# Replacements in a nanobody modelled against the human ACBD4 ACB domain

The target is the ACB domain of human acyl-CoA-binding domain-containing protein 4 (ACBD4).

Target sequence: CQKQFQAAVSVIQNLPKNGSYRPSYEEMLRFYSYYKQATMGPCLVPRPGFWDPIGRYKWDAWNSLGKMSREEAMSAYITEMKLVAQKVID

Starting nanobody, numbered sequentially rather than by an antibody scheme: EVQLVESGGGLVQPGGSLRLSCAASGFTVSDYDLSWVRQAPGKGLEWIGRINPKGFTSYNPSLQSLVTISRDNSKNTLYLQMNSLRAEDTATYYCARDDFFTDEYDYWGQGTTVTVSS

Backbone model:
């Protein structure tokens, strides 16, 4: 539900960036994409130009979710957070 | 606490070059996307470019030929090299830390002023 989504977002946004655990860049892109889809819906903005490779990676991740619904994106975010949390425990 | 402190601004002649510095504390510069943004007097904010943790840079296409962003991880410092400066480059220059997950800037420096005067 939306409460679980907001809690998961808070956990991810507050992960210590200089601690012993850092999500991979691929994991970060998945969190970014699900967040954008859940809060803004399907990607309707144009892909950044070739001069913006950072923006292109993020756009590609968001755009790849296609017509995924807000609710599906929230669930995917929560699921990804649980997978990352299990890695920290392990 | 997170701080960003810009320096290196000042008066420069047209055609000149200047390197601005952004000293970071409270976080490691190589862990974040960091941007340079400027504001000319009476104008809105203009994004200059950014550098990500892997060292990849992205630039505003209107400024791409004039600017270079670099980083010195041993000094925890971000740099903006500007060349061929013109009067329209007169502005206050800020560094800012990008929030990767929200596309928003979560911390800003105080700014350093560059004046390009004939």
């Amino acid at each position: 539900c939306q409460k679980q989504f907001q809690a998961a977002v808070s956990v991810i946004q507050n992960l210590p960036k200089n601690g012993s655990y850092r999500p991979s860049y691929e994991e970060m892109l998945r969190f970014y994409s699900y967040y954008k889809q859940a809060t803004m819906g399907p990607c309707l903005v144009p892909r950044p130009g070739f001069w913006d490779p950072i923006g292109r990676y993020k756009w590609d991740a968001w755009n790849s979710l296609g017509k995924m619904s807000r609710e599906e994106a929230m669930s995917a975010y929560i699921t990804e957070m649980k997978l990352v949390a299990q890695k920290v425990i392990d | 606490e997170v701080q960003l402190v810009e320096s290196g601004g000042g008066l420069v002649q047209p055609g000149g070059s200047l390197r601005l510095s952004c000293a970071a504390s409270g976080f490691t510069v190589s862990d974040y996307d960091l941007s340079w943004v400027r504001q000319a007097p009476g104008k809105g904010l203009e994004w200059i470019g950014r550098i990500n943790p892997k060292g990849f840079t992205s630039y505003n296409p209107s400024l791409q030929s004039l600017v270079t962003i670099s980083r010195d991880n041993s000094k925890n410092t971000l740099y903006l090299q500007m060349n061929s400066l013109r009067a329209e480059d007169t502005a206050t220059y800020y560094c800012a830390r990008d929030d990767f997950f929200t596309d928003e800037y979560d911390y800003w420096g105080q700014g350093t002023t560059v004046t390009v005067s004939s």

All structures and outcomes here are computed predictions, and none reflects a measurement of binding.

## F to V at position 101 and T to F at position 102

These two replacements in the binder's CDR3 loop are computed to be neutral. They move an aromatic ring one place along the loop, but neither the starting design nor this variant docks reliably enough for contacts to be compared. The starting design remains the running best.

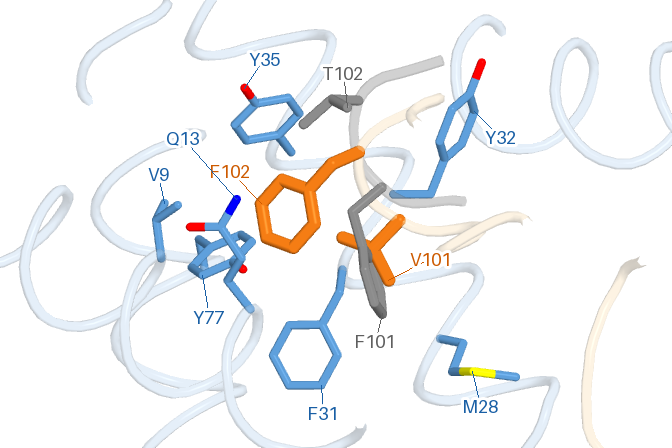
F to V at position 101 and T to F at position 102, with old side chains gray, new ones orange and target residues, including M28, F31 and Y35, blue. Dashes in these pictures mark polar contacts in a single prediction; the text counts only contacts that most of the models share.

## F to I at position 56 and F to Y at position 101

This pair comes out ahead in the prediction, and a defined binding pose emerges. In CDR2, binder I56 rests against target P53 and I54, while in CDR3, Y101 lies against target I12, M28 and F31. Both patches are nonpolar, which suits a branched aliphatic chain and an aromatic ring. This variant alone cannot divide the credit, and both replacements enter the running best.

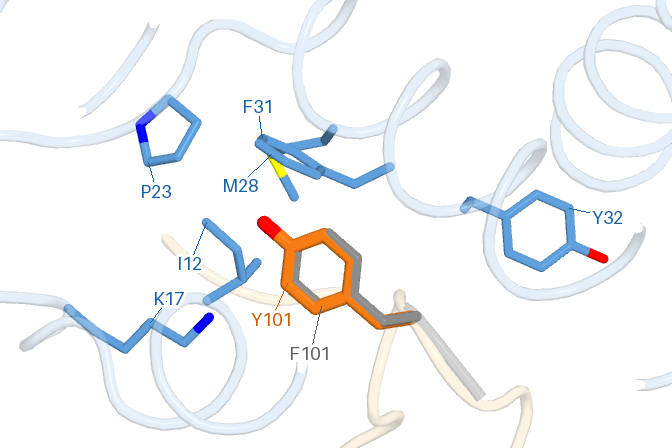
F to Y at position 101, among target residues including I12, M28 and F31.

## P to W at position 53

Tryptophan at this CDR2 position is computed to be slightly favorable. The binder's proline had no consistent partner, whereas the broad indole ring reaches target Y25 and M28, plausibly burying more nonpolar surface. Contacts also shift elsewhere: binder D31 meets target K17, binder D99 gains a hydrogen bond to target Q13, and binder Q64 takes over from P61 against target W51. The replacement is carried forward.

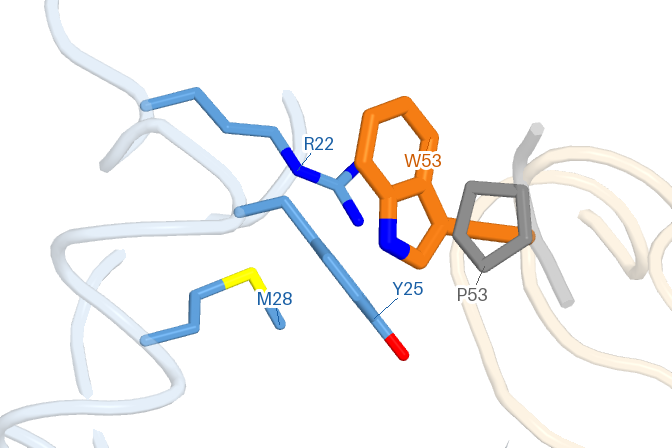
P to W at position 53, beside target R22, Y25 and M28.

## K to R at position 54 and D to N at position 99

The variant comes out behind in the prediction and is set aside. Neither lysine nor arginine at CDR2 position 54 holds a contact with the target. In CDR3, D99 was hydrogen-bonded to target Q13, while the uncharged N99 only grazes target Q13 and K58. Binder D31 and Y32 also leave target K17, and D31 loses a salt bridge to target R22. These losses may outweigh the packing gained elsewhere.

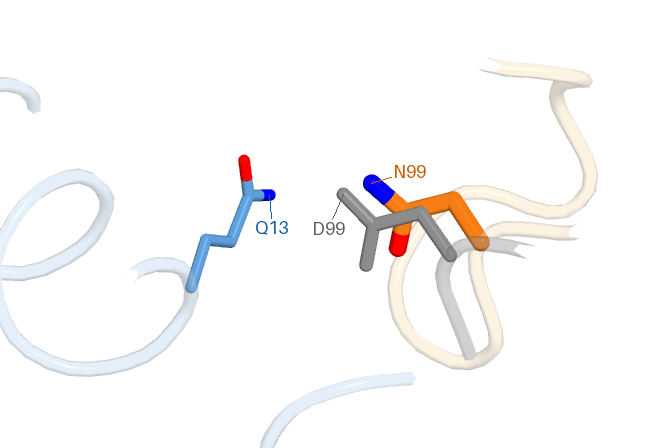
D to N at position 99, with target Q13.

## K to R at position 54

On its own, this replacement comes out level in the prediction and is not kept. It preserves the positive charge, and position 54 still has no regular partner on the target. Separating a pair like this is informative: it suggests that the previous setback came from N99, or from the combination.

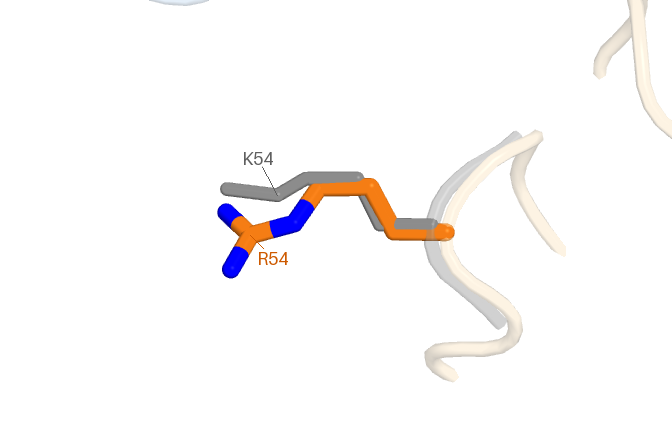
K to R at position 54, with no target residue near enough to draw.

## Y to F at position 101

Returning to phenylalanine is computed to be unfavorable, so Y101 stays. The ring still touches target I12, M28 and F31, and these contacts do not explain why the hydroxyl matters. The effect may be indirect, since binder R50 loses its salt bridge to target D52 and sits near the like charge of target K58, while binder S58 stops packing against target I54.

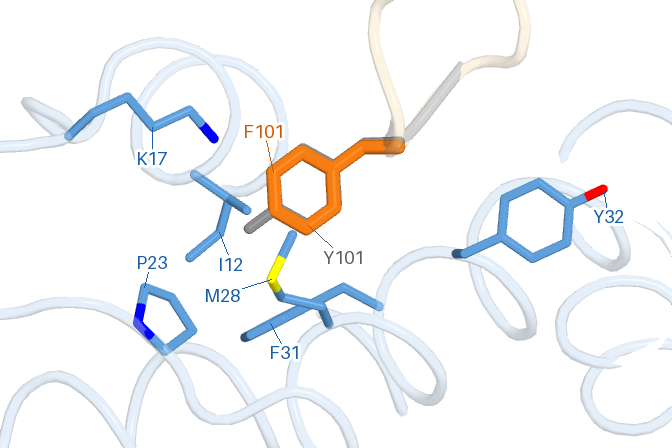
Y to F at position 101, with target residues including I12, M28 and F31.

## T to K at position 57

Lysine at this CDR2 position comes out ahead in the prediction and joins the running best. Like threonine, it only skims target W51, P53 and I54, so the contacts leave the gain unexplained. An added positive charge in the neighborhood of target D52 might help, but no salt bridge from K57 is seen.

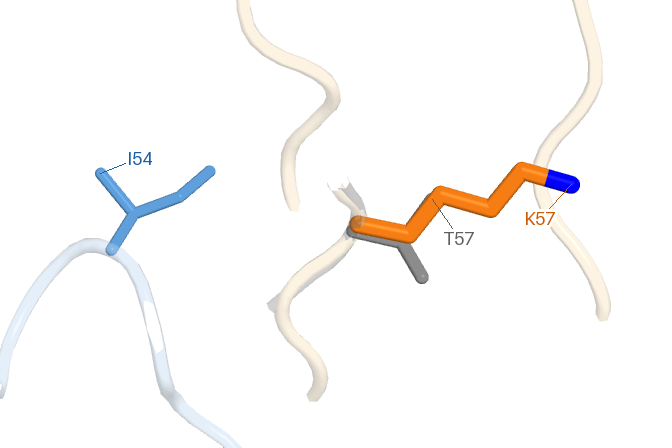
T to K at position 57, near target I54.

## D to E at position 31 and I to S at position 56

Together these replacements are computed to be strongly unfavorable, and both are dropped. In CDR1, the longer E31 keeps the contact with target K17 and adds a salt bridge to R22 and a hydrogen bond to the N18 backbone. The small, polar S56, however, gives up isoleucine's packing against target P53 and I54, and binder R50 and N52 also lose hold of I54. Losing that nonpolar cluster probably costs more than the new polar contacts return, although neither replacement is tested alone.

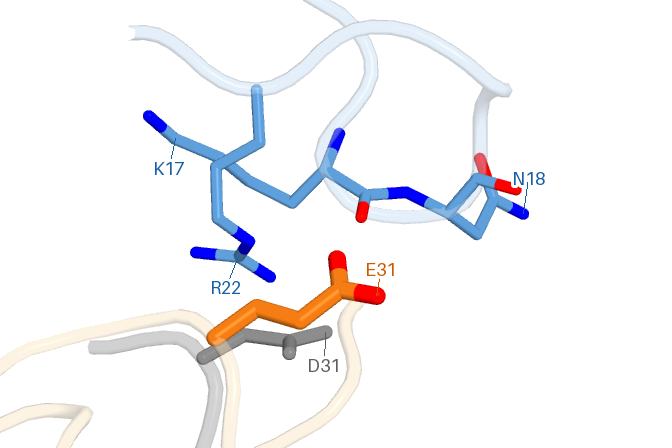
D to E at position 31, with target K17, N18 and R22.

## R to I at position 50 and S to Y at position 58

This CDR2 variant comes out far behind in the prediction and is discarded. In the running best, binder R50 forms a salt bridge with target D52, binder S58 hydrogen-bonds to D52 and the target's I54 backbone, and both lean on I54. With the charge removed and the small side chain enlarged, no dependable pose remains. Either change could be responsible.

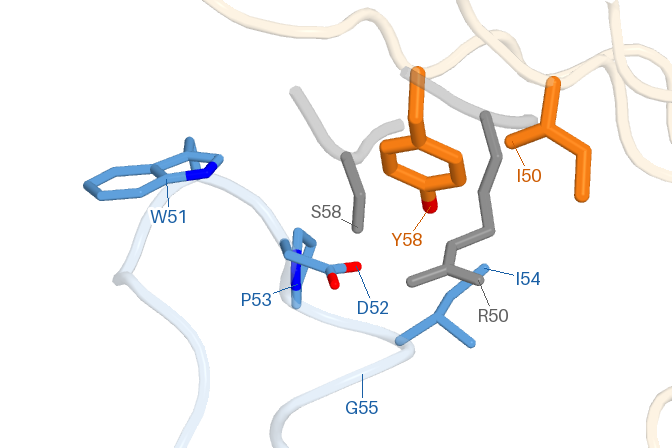
R to I at position 50 and S to Y at position 58, along target W51 to G55.

## D to M at position 103

Methionine here is computed to be strongly unfavorable, so the aspartate stays. From CDR3, D103 forms salt bridges with target K36 and K58, and both touches and hydrogen-bonds to target Y32. Methionine offers no charge to pair with the lysines, a likely reason why the variant has no clear placement on the target.

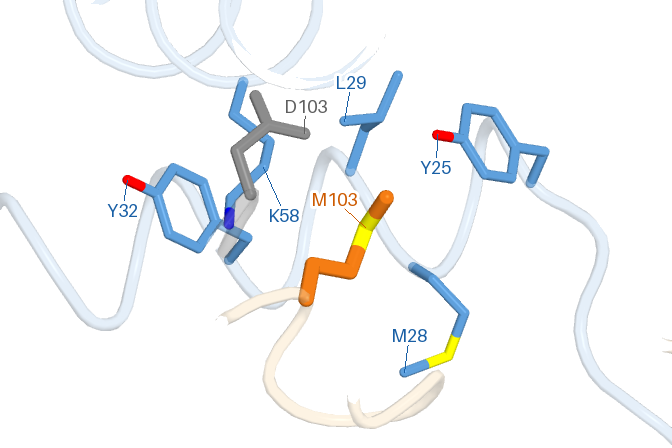
D to M at position 103, with the old binder laid onto the new pose and target residues including Y32 and K58.

## F to D at position 100

In the prediction, this CDR3 replacement comes out far behind, and it is rejected. Binder F100 nestles among target Y25, M28, L29 and K58, and its backbone hydrogen-bonds to K58. With aspartate, the docking becomes uncertain. A nearby lysine does not necessarily make a good site for an acid: the carboxylate probably cannot replace the ring's packing, and it is costly to strip of water.

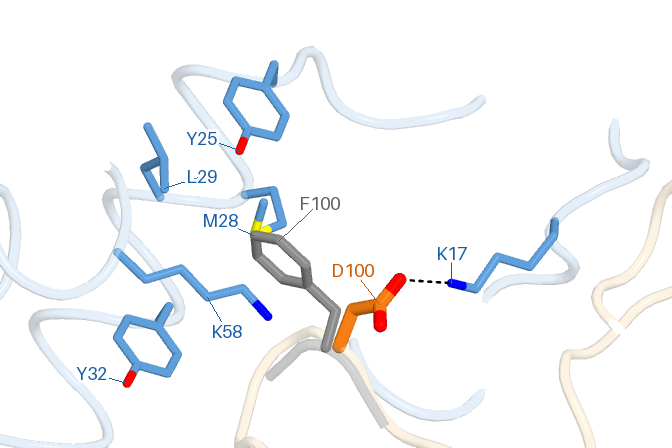
F to D at position 100, among target residues including Y25, M28, L29 and K58.

## Y to F at position 101 and T to I at position 102

The combination is computed to be strongly unfavorable and is not adopted. Local partners are unchanged, with F101 against target I12, M28 and F31, and I102 against target Y35. Farther away, binder I56 loses target I54, and binder D31 and Y32 move from target K17 toward R22 and P16, respectively. The direction agrees with the earlier result for F101 alone, though the contacts do not clearly account for the larger drop.

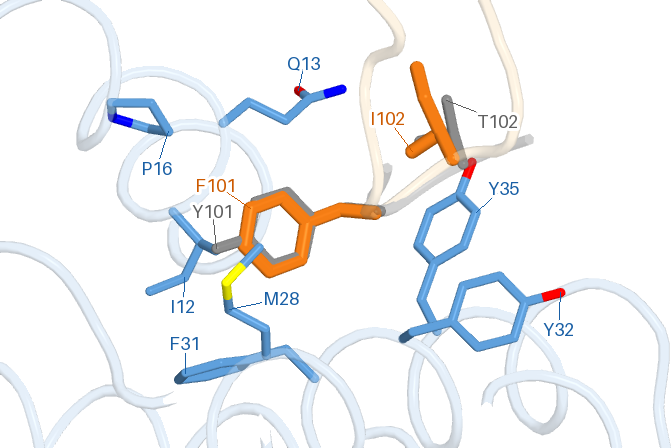
Y to F at position 101 and T to I at position 102, with target residues including I12, M28, F31 and Y35.

## K to R at position 54 and D to N at position 99, with K57 present

Applied to a running best that now contains K57, this pair comes out about level in the prediction and is not kept. R54 still has no steady partner, and N99 again trades the hydrogen bond to target Q13 for glancing contact. This time CDR1 keeps its contacts with target K17, which may explain the milder result. The same replacements can thus fare differently in different backgrounds, and the Q13 hydrogen bond appears dispensable in this one.

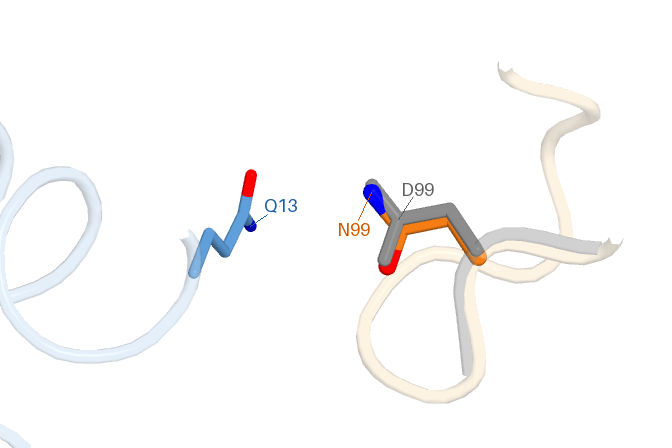
D to N at position 99, next to target Q13.

## S to Y at position 58

Even with R50 intact, tyrosine is computed to be strongly unfavorable, and serine is retained. Binder S58 sits close against target D52 and I54, hydrogen-bonding to the first and to the backbone of the second. Tyrosine also has a hydroxyl, but carries it at the end of a ring that probably does not fit. This replacement alone is enough to lose the defined pose, which leaves the separate effect of I50 unknown.

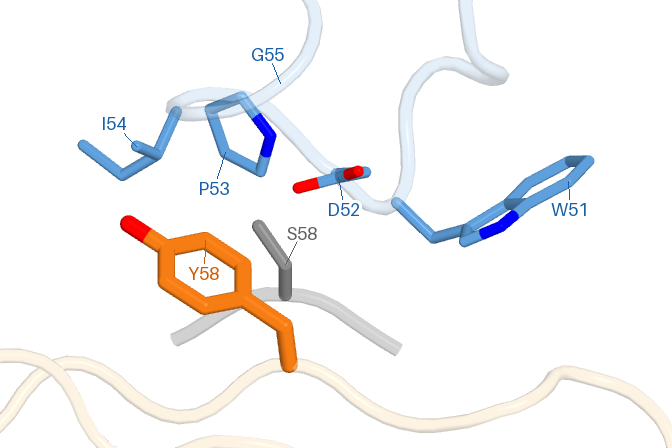
S to Y at position 58, beside target W51, D52, P53, I54 and G55.

## D to V at position 103

Valine comes out far behind in the prediction, leaving the running best unchanged. It cannot reproduce aspartate's salt bridges to target K36 and K58 or its hydrogen bond to target Y32, and the binder no longer settles into a reliable pose. A flexible nonpolar side chain and a short, branched one now give the same result, pointing to the missing carboxylate as the cause.

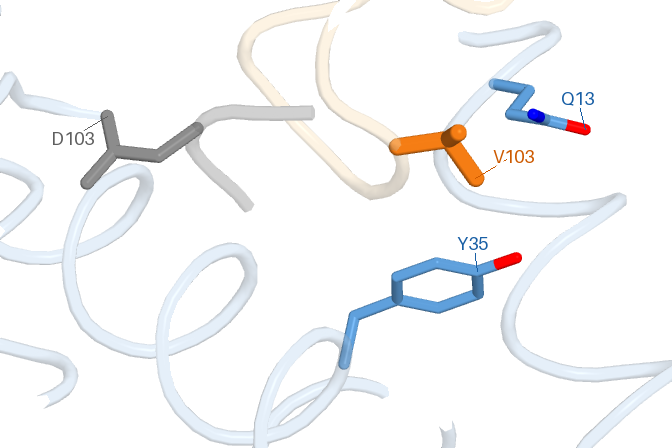
D to V at position 103, with the old binder laid onto the new pose and target Q13 and Y35 drawn.

## N to D at position 52

This CDR2 replacement is computed to be neutral, and asparagine stays. The similarly shaped aspartate keeps the packing against target I54 but loses the hydrogen bond to target Y25. That bond seems to contribute little, or its loss is offset in a way the contacts do not show.

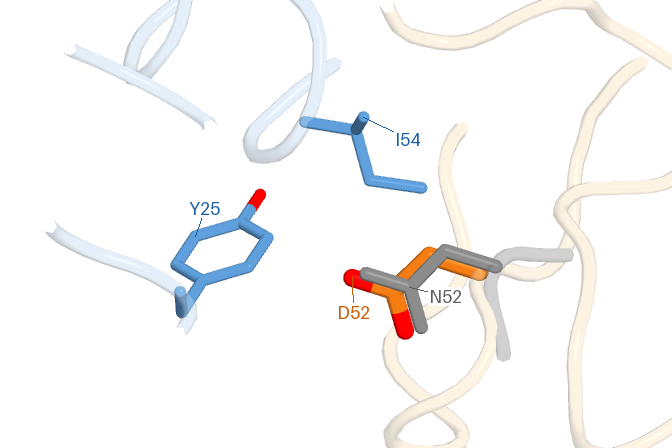
N to D at position 52, with target Y25 and I54.

## F to W at position 100

The larger aromatic comes out far behind in the prediction and is set aside. W100 keeps all of phenylalanine's partners and also reaches target K17. Meanwhile, binder D31 and Y32 lose their packing against K17 as CDR1 forms new backbone hydrogen bonds, and binder R50 loses its salt bridge to target D52. The extra bulk may displace neighboring parts of the interface, so more contacts at one residue need not mean a better overall fit.

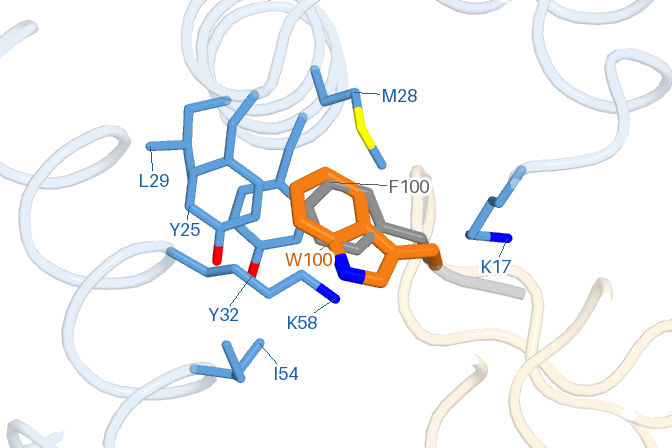
F to W at position 100, among target residues including K17, Y25, M28, L29 and K58.

## T to I at position 102

Isoleucine alone is computed to make little difference and is not carried forward. Both side chains branch at the beta carbon, and both rest on target Y35. The earlier large drop with F101 and I102 therefore more likely reflects F101 or the combination. The salt bridge from binder R50 to target D52 also disappears here without evident cost, so its loss is unlikely to be the whole explanation for other setbacks.

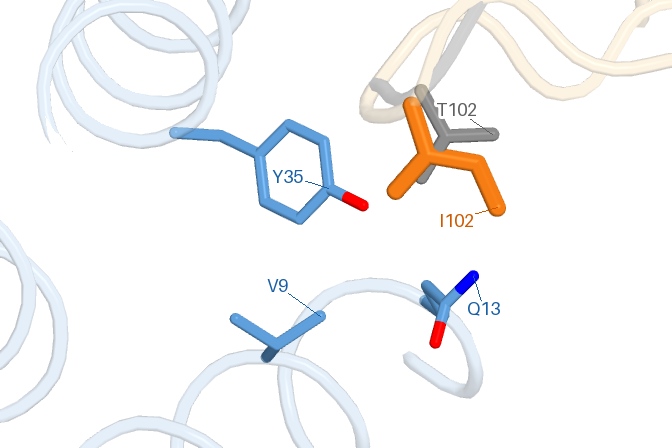
T to I at position 102, near target V9, Q13 and Y35.

## The overall best design

The best design carries P to W at position 53, F to I at position 56, T to K at position 57 and F to Y at position 101. It comes out far ahead of the start in the prediction, with moderate confidence in its modelled interface.

Final sequence: EVQLVESGGGLVQPGGSLRLSCAASGFTVSDYDLSWVRQAPGKGLEWIGRINWKGIKSYNPSLQSLVTISRDNSKNTLYLQMNSLRAEDTATYYCARDDFYTDEYDYWGQGTTVTVSS

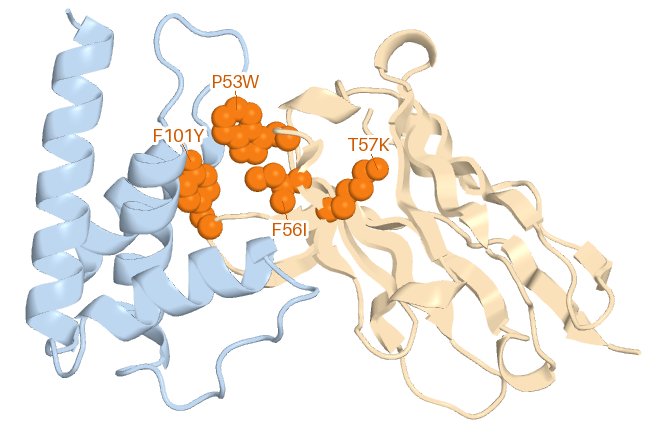
The whole final complex, with the target pale blue, the binder pale orange and side chains that differ from the start as orange spheres.

## What this target wants from a binder

Against the target's helices, the predictions favor a CDR3 that combines aromatic packing with a well-placed acid. Position 100 suits phenylalanine, over both aspartate and tryptophan, against target Y25, M28, L29 and K58. Position 101 suits tyrosine, over phenylalanine, against target I12, M28 and F31. Position 103 calls for aspartate to meet target K36, K58 and Y32.

Along the target's W51 to I54 stretch, the predictions favor a small hydrogen-bonding serine at binder position 58 and, for unclear reasons, lysine at 57. Nonpolar I56 and positively charged R50 also look worth keeping, though their evidence comes from paired replacements. Tryptophan at binder position 53 adds a slight predicted benefit beside target Y25 and M28. Positions 52, 54 and 102 tolerate the similarly shaped side chains tried, while tolerance at 99 depends on the background.

The predictions argue against adding bulk at positions 58 and 100, putting an acid at 100, removing the hydroxyl at 101 or making 103 nonpolar. They also disfavor giving up packing at position 56 in exchange for extra polar contacts in CDR1.